# How a small helical binder meets the G78–R82 strand of a DUF4313 domain

Target, a bacterial DUF4313 domain-containing protein: MKTYDFKGTEVSLNFTSYRNNGALAVEMNTVPDDDSYAVITVNLNSPLQNDTMAFVDENNLPGIGAWLKKHRIAKPLGFIQRSGFCSYELYSFLRHE

Starting binder, an 84-residue minibinder: NNNNGVFSPEMQAILDDFAAELEAAGVDLEAAREATAKSEEGVKEFKVIFSAVFAKSPKTREILKKLEIEEDQFLDLFLFYLQQ

In silico complex, binder last:
């Protein structure tokens, strides 16, 4: 299991899916306690037709985009979607252990 | 809701250019959009076709290499683009 430092907390990532539409969900859990820390992705109910892309919740996790790039976990794809008063960018995730 | 999202101008141009290359190669993009919307089999079939054209698209490949976007990532994005 790969672990990372996020703002001073040791975390691991869980790649799963949203129940309602199968969209990629990426969860951040604490190490070693495996407690839920945050959800990196947001489900905007866009038809993505794959399990490698997801919108990233920069609004609730400031700096998460830079962090994902730094650790080579995900890359931004240059598509931005609005939902309410927030905007979210689409990322392609690299699935590693 | 698809109408709430936009590609960056740079990515929009890359996707539009690849769509034009596909059409020039004889690929029916309307058929591709319909088939890939309906099934995983359609996705797999058209990704093979797109990959063959991608291999013959050196300008597209050079631009994506500079952006550090791999072929698989781009083809998944192109499938999403077709549905927009």
């Amino acid at each position: 299991m790969k672990t990372y430092d996020f703002k001073g907390t040791e975390v691991s990532l869980n790649f799963t899916s949203y129940r309602n539409n199968g969209a990629l969900a990426v969860e951040m859990n604490t190490v070693p306690d495996d407690d839920s820390y945050a959800v990196i992705t947001v489900n905007l109910n866009s038809p993505l037709q794959n399990d490698t892309m997801a919108f990233v919740d920069e609004n609730n996790l400031p700096g998460i985009g830079a962090w994902l790039k730094k650790h080579r976990i995900a890359k931004p794809l240059g598509f931005i979607q609005r939902s309410g008063f927030c905007s979210y960018e689409l990322y392609s995730f690299l699935r590693h252990e | 809701n698809n109408n709430n999202g936009v590609f960056s101008p740079e990515m929009q141009a890359i996707l539009d250019d690849f769509a034009a290359e596909l059409e020039a190669a004889g690929v029916d993009l309307e058929a591709a959009r319909e088939a890939t919307a309906k099934s995983e089999e359609g996705v797999k079939e058209f990704k093979v076709i797109f990959s063959a054209v991608f291999a013959k698209s050196p300008k597209t490949r050079e631009i994506l290499k500079k952006l550090e976007i791999e072929e698989d990532q781009f083809l998944d994005l192109f499938l999403f683009y077709l549905q927009q």

## The site and the starting interface

The site combined a target strand, F79 to R82, with the loop residues L77 and G78 just before it, a second loop at S46 to L48, and M53, K75, S87 and S92 nearby. The binder laid its first strand along the target strand. Backbone hydrogen bonds joined binder N4 to target R82, V6 to I80 and S8 to G78, while the side chain of F7 rested on F79. The binder's last helix covered the rest: L77 met the target's own L77, F80 sat among L48, M53, F79 and L90, and Q73 and D76 bonded to S92 and T52. Before that helix, the backbone of E68 bonded to K75.

All structures here are models, and every effect on binding is a computed estimate, not a laboratory result. Each design was compared with the best one so far, the reference, and replaced it only if predicted to bind better.

## The middle helices and the first strand

The first design carried V48P/I49T/I63K. All three binder residues sat in helices 3 and 4, without lasting contact with the target. Within the binder, the V48P/I49T/I63K change was predicted to leave affinity for the target about the same, so the starting binder remained the reference. The new side chains did not touch the target either, which probably explains the small effect, although a few contacts shifted elsewhere.

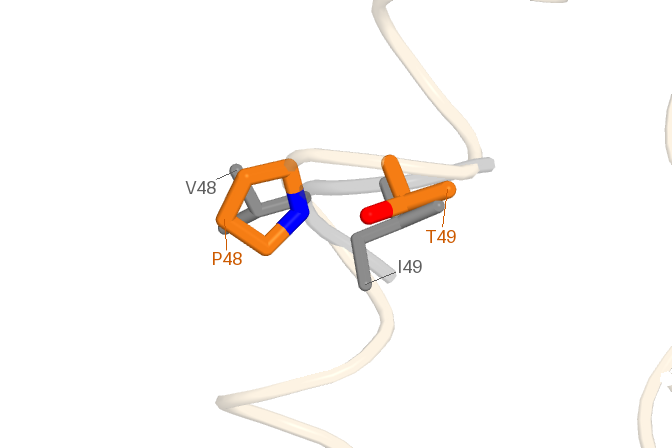
Close-up of V48P and I49T, with old side chains gray, new ones orange and target residues blue wherever they appear, the old binder laid onto the new pose and no target residue close enough to be drawn. Dashes in these pictures mark polar contacts in a single prediction; only those that persist from model to model count as bonds in the text.

Next came G5M/E40Q/L67I. G5, in the first strand, only grazed target F79, I80 and Q81; E40 and L67 had no steady partner. Tagged G5M/E40Q/L67I, the binder was now predicted to bind the target more readily than the reference, and all three mutations were carried forward. M5 lay against F79, Q40 hydrogen-bonded to target Q49, and I67 came only marginally near K75. Methionine probably helped by offering F79 a nonpolar side chain where glycine had none, but the three mutations were not separated.

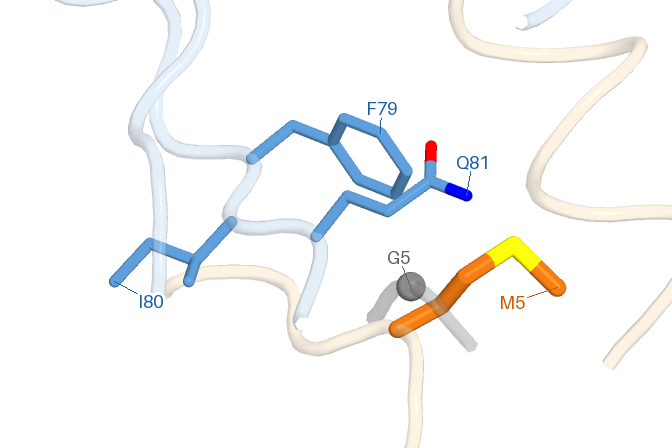
Close-up of G5M near target residues F79, I80 and Q81.

The next design, N4D/I67V/I69Y, altered the N4 whose backbone bonded to R82, the I67 near K75, and the I69 resting on target L77. Carrying N4D/I67V/I69Y, the binder was expected to attach to the target far less firmly, and the reference stood. The model gave no dependable arrangement from which to read new contacts. An acid near R82 is reasonable on charge alone, so the drop remains unexplained.

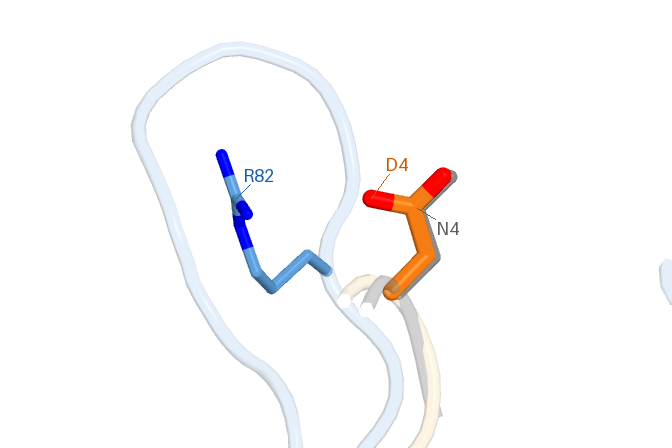
Close-up of N4D near target residue R82.

M5F/Q40N/L77A followed. M5 touched F79, Q40 bonded to Q49, and binder L77 covered target L77 and F79. Within the binder, the M5F/Q40N/L77A change was predicted to decrease affinity for the target greatly, leaving the reference in place. Again the binding arrangement was too uncertain to interpret. Alanine's smaller nonpolar surface at position 77 may have contributed.

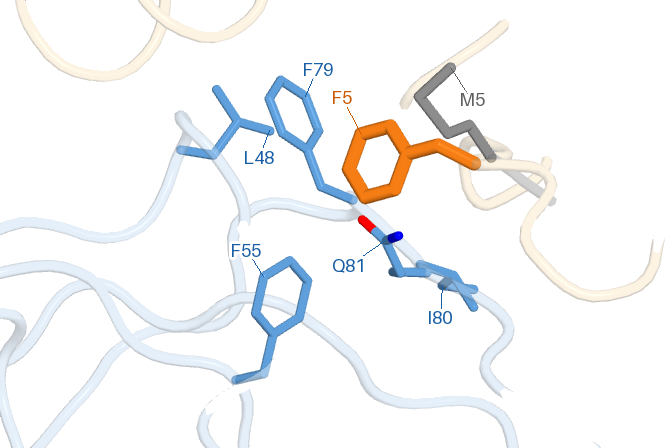
Close-up of M5F near target residues L48, F55, F79, I80 and Q81.

## The last helix and the loop before it

E68D/Q73A changed two residues on the K75 side of the site. The backbone of E68 bonded to K75, while Q73 hydrogen-bonded to T52 and S92 and touched M53. Tagged E68D/Q73A, the binder was now predicted to bind the target less readily, and neither mutation was kept. D68 preserved the backbone bond and added a salt bridge with K75, but A73 touched only target L77. The likelier cost was therefore at 73, where alanine cannot replace glutamine's polar contacts.

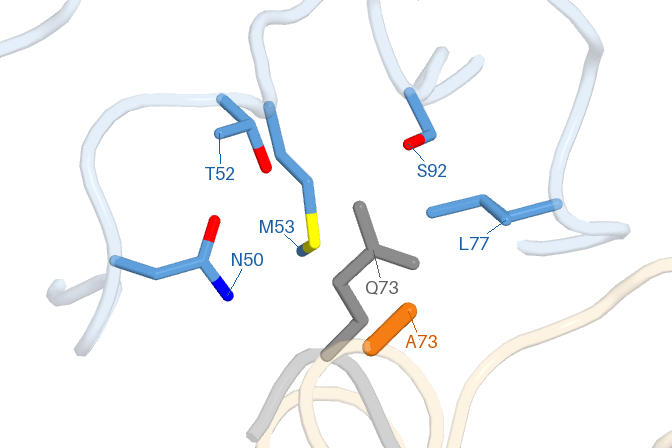
Close-up of Q73A near target residues N50, T52, M53, L77 and S92.

F7S/I67P/Q73S changed the F7 that lay on F79, the I67 near K75, and the Q73 that bonded to T52 and S92. Carrying F7S/I67P/Q73S, the binder was expected to attach to the target far less firmly, so the reference was unchanged. No trustworthy new contacts emerged. Small, polar serine probably could not replace phenylalanine against F79, though the other mutations may also have mattered.

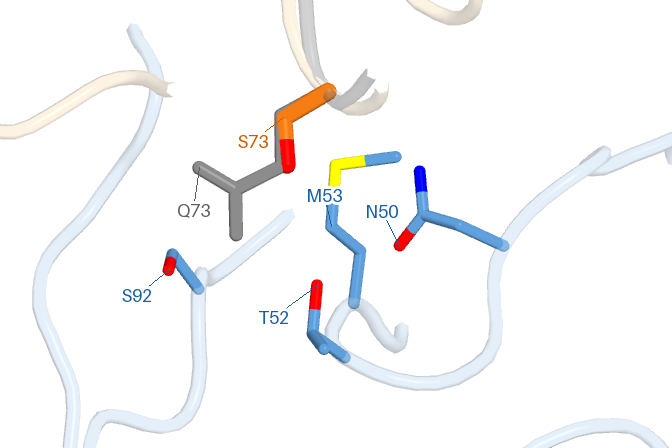
Close-up of Q73S near target residues N50, T52, M53 and S92, with the variant laid onto the earlier design's pose.

V43H/D72F/L77Q came next. V43 touched Q49, D72 lay at the edge of contact with N50, and L77 covered target L77 and F79. Within the binder, the V43H/D72F/L77Q change was predicted to decrease affinity for the target greatly, and it was set aside. The modelled placement was unreliable here too. Polar glutamine is a poor match for the nonpolar pair beneath position 77, a possible part of the loss.

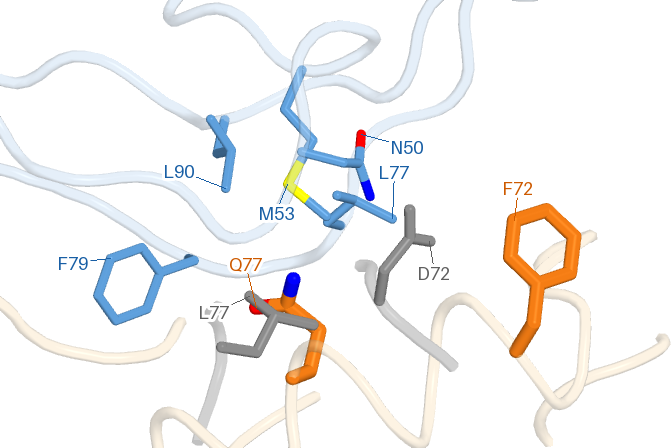
Close-up of L77Q and D72F near target residues N50, M53, L77, F79 and L90.

N4E/E68R placed new charges at two positions whose backbones bonded to the target, N4 to R82 and E68 to K75. Tagged N4E/E68R, the binder was now predicted to bind the target less readily, and the reference held. Both backbone bonds survived, and E4 gained a salt bridge with R82. R68, however, put a positive charge close to positive K75, a likely source of the loss.

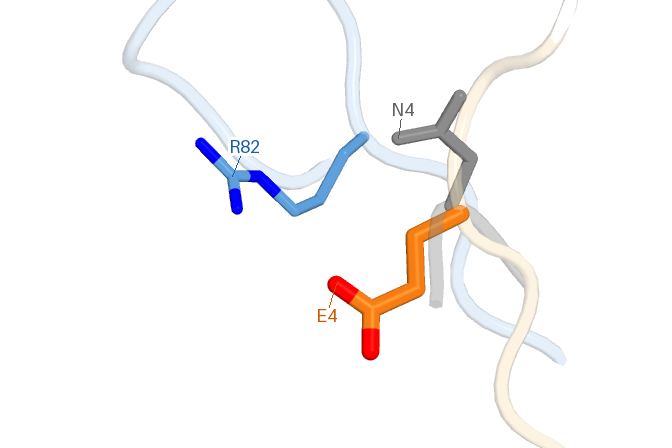
Close-up of N4E near target residue R82.

Q73E/D76T returned to the last helix. Q73 bonded to T52 and S92 and touched M53; D76 lay against L48, Q49 and M53, its side chain bonded to the backbone of Q49 and N50. Carrying Q73E/D76T, the binder was expected to attach to the target more firmly, and both mutations joined the reference. E73 formed a salt bridge with K75, kept a hydrogen bond to S92 and rested on target L77. T76 gave up the hydrogen bonds but kept its packing. The new charge pairing at K75 is the plainest explanation, though D76T may have contributed.

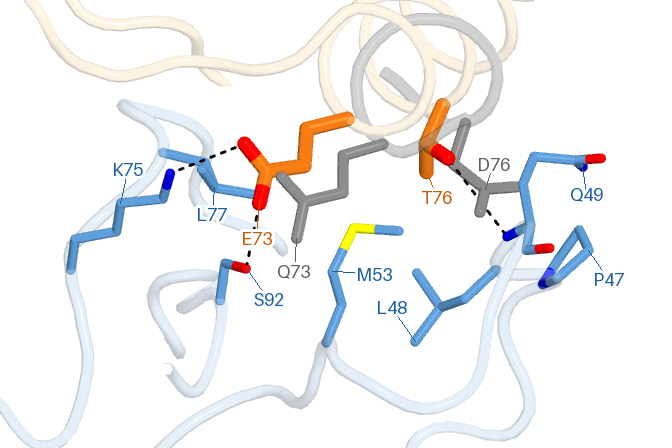
Close-up of Q73E and D76T near target residues P47, L48, Q49, M53, K75, L77 and S92.

## Helix 1 and its neighbors

N4E/M11Y/E70Q reached into helix 1, where M11 skimmed target L77 and G78. N4 made its backbone bond to R82, and E70 lay loosely near K75. Within the binder, the N4E/M11Y/E70Q change was predicted to decrease affinity for the target greatly, so none of it was retained. E4 again paired with R82 and Y11 pressed on L77 and G78, yet S8, I69 and T76 each lost a contact. The bulkier tyrosine may have displaced its neighbors.

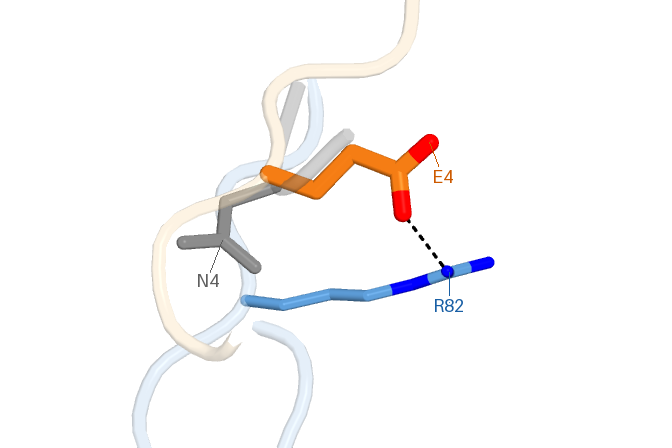
Close-up of N4E near target residue R82.

M11W/T76S changed that same M11 and the T76 that packed against L48, Q49 and M53. Tagged M11W/T76S, the binder was now predicted to bind the target far less readily, and the reference stayed. The model offered no reliable pose. Tryptophan's size at position 11 is one possible cause; the loss of threonine's methyl group at 76 is another.

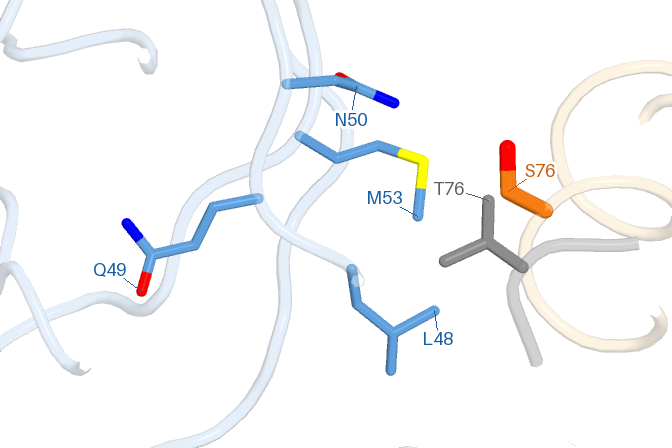
Close-up of T76S near target residues L48, Q49, N50 and M53.

M11V/E73Y paired a smaller residue at position 11 with an aromatic one in place of E73, which held K75 and S92. Carrying M11V/E73Y, the binder was expected to attach to the target less firmly, and the reference was kept. V11 still only skimmed L77 and G78. Y73 bonded to T52 and packed on T52, M53, L77 and S92, but an uncharged ring cannot replace the salt bridge with K75. E68 formed one instead, apparently without full compensation.

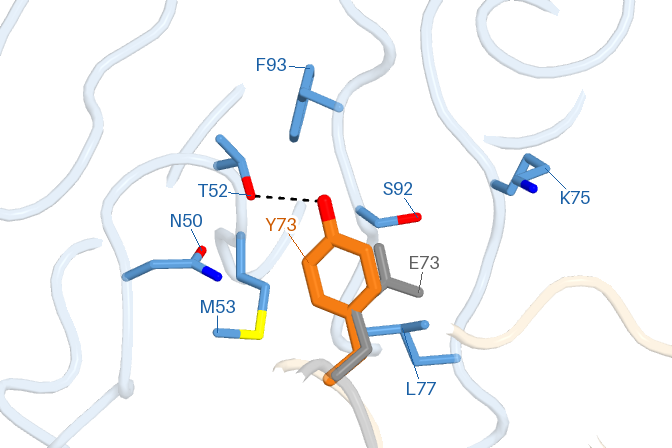
Close-up of E73Y near target residues N50, T52, M53, K75, L77, S92 and F93.

## The strand and the last helix together

F7Q/S8L altered neighbors in the strand: F7, resting on F79, and S8, touching G78 and bonded to it through its backbone. Within the binder, the F7Q/S8L change was predicted to decrease affinity for the target greatly, and the reference remained. Q7 still touched F79, while L8 kept the backbone bond and also reached I80. Losing the aromatic ring opposite F79 probably cost more than these contacts returned, though S8L was never tested separately.

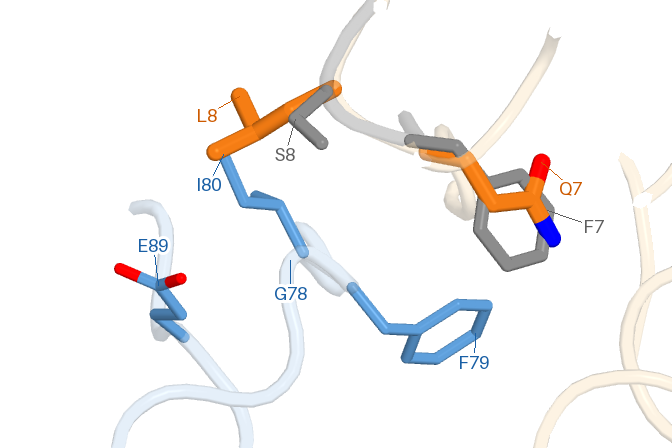
Close-up of S8L and F7Q near target residues G78, F79, I80 and E89.

L77G/L79Y changed binder L77, set against target L77 and F79, and L79, set against Q49. Tagged L77G/L79Y, the binder was now predicted to bind the target far less readily, and both mutations were dropped. Y79 still met Q49, but G77 merely grazed F79, and F80 lost its contacts with S46 and F79. Removing the nonpolar side chain at 77 is a likely cause.

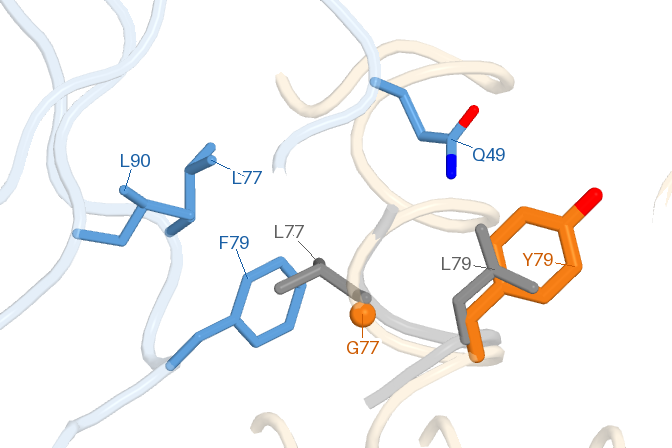
Close-up of L77G and L79Y near target residues Q49, L77, F79 and L90.

I69L/T76S made two conservative replacements, at the I69 on target L77 and the T76 on L48, Q49 and M53. Carrying I69L/T76S, the binder was expected to attach to the target far less firmly, leaving the reference as it was. L69 still touched L77. S76 gained a side-chain hydrogen bond to the backbone of Q49 but lost L48. Serine lacks threonine's methyl group, though so large a drop exceeds what the contacts explain.

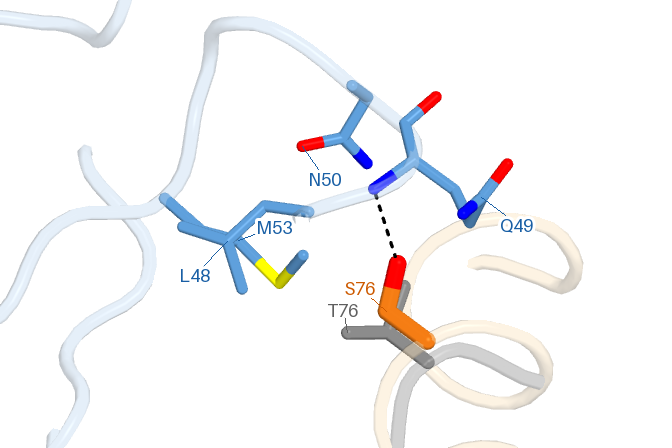
Close-up of T76S near target residues L48, Q49, N50 and M53.

V6Y/E68D combined a strand residue known for its backbone bond to I80 with the loop residue bonded through its backbone to K75. Within the binder, the V6Y/E68D change was predicted to increase affinity for the target, and both mutations entered the reference. The two backbone bonds persisted. Y6 now also covered I80 and R82, and D68 packed on K75. Tyrosine's larger aromatic surface probably helped, but the share owed to E68D is unknown.

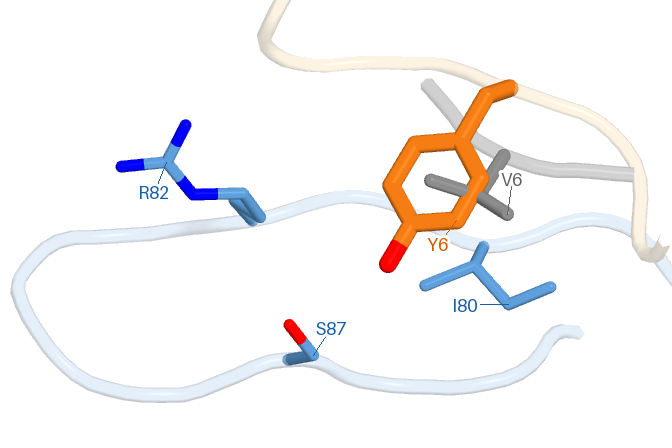
Close-up of V6Y near target residues I80, R82 and S87.

I69F/F80W enlarged two nonpolar residues: I69, on target L77, and F80, on P47, L48 and F79. Tagged I69F/F80W, the binder was now predicted to bind the target less readily, so the reference was retained. Both new side chains touched the same target residues as before, and the contacts do not explain the loss.

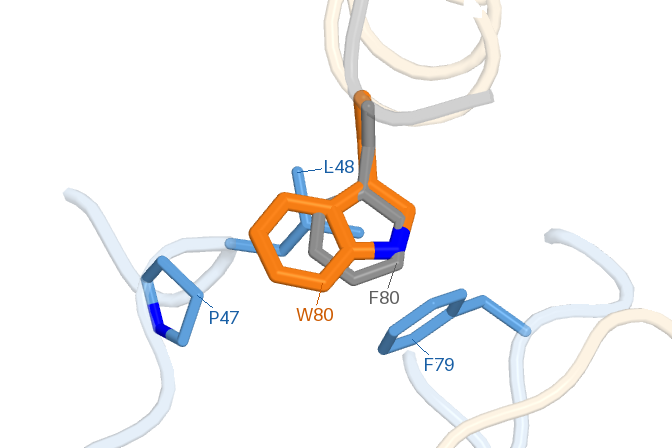
Close-up of F80W near target residues P47, L48 and F79.

Y6S/D68E/F80L changed the Y6 on I80 and R82, the D68 on K75, and the F80 on P47, L48 and F79. Carrying Y6S/D68E/F80L, the binder was expected to attach to the target far less firmly, and the reference stood. S6 kept only its backbone bond, E68 held its own and added a salt bridge with R72, and L80 lost P47. The loss of two aromatic side chains is the likeliest reason.

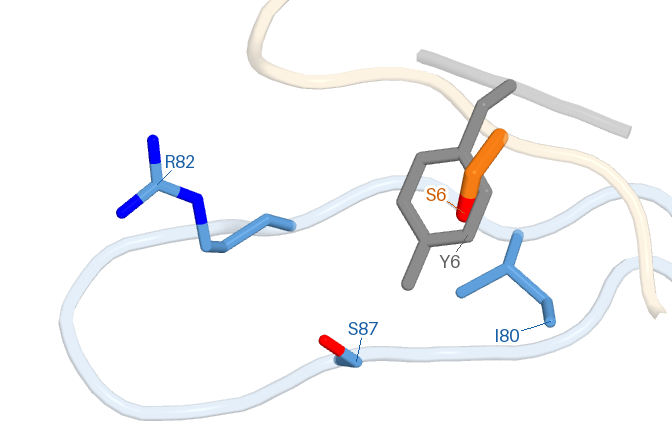
Close-up of Y6S near target residues I80, R82 and S87.

## The final complex

The best design was therefore the one that introduced V6Y/E68D, carrying G5M, V6Y, E40Q, L67I, E68D, Q73E and D76T together. It was predicted to bind far better than the starting binder, through a confidently modelled interface.

Final binder: NNNNMYFSPEMQAILDDFAAELEAAGVDLEAAREATAKSQEGVKEFKVIFSAVFAKSPKTREILKKIDIEEDEFLTLFLFYLQQ

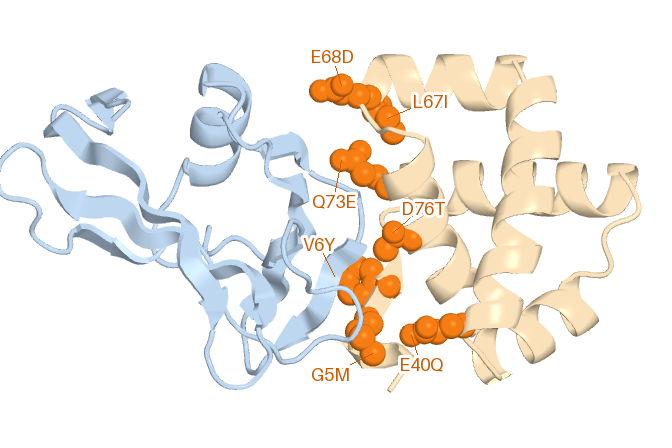
The whole final complex, with the target pale blue, the binder pale orange and the side chains that differ from the start shown as orange spheres.

## What this target wants from a binder

The predictions favor a strand paired with G78 to R82 through the backbones of positions 4, 6 and 8, with side chains that cover the target strand. Position 7 favors phenylalanine against F79; both designs with a polar replacement fell far behind. Position 6 favors tyrosine over I80 and R82, and position 5 a nonpolar methionine, although their gains came alongside other mutations. An acid at position 4 can pair with R82, but no design carrying one improved.

On the last helix, position 77 favors leucine: alanine, glutamine and glycine all appeared in much weaker designs. Position 80 favors phenylalanine over tryptophan or leucine. Position 73 favors glutamate, which can reach both K75 and S92, and position 76 favors threonine over serine. Near K75, position 68 suits an acid. Aspartate appeared in one weaker and one stronger design, so its advantage over glutamate is unsettled, but arginine brings an unfavorable like charge.

Positions 11 and 69, both near target L77, kept their original methionine and isoleucine, as no design with a replacement at either improved. Overall, the predictions advise against polar or shrunken side chains over F79 and L77, positive charge beside K75, and the assumption that a larger residue, or one more contact, must mean tighter binding. Most mutations were tested in combination, so these preferences are best checked one at a time.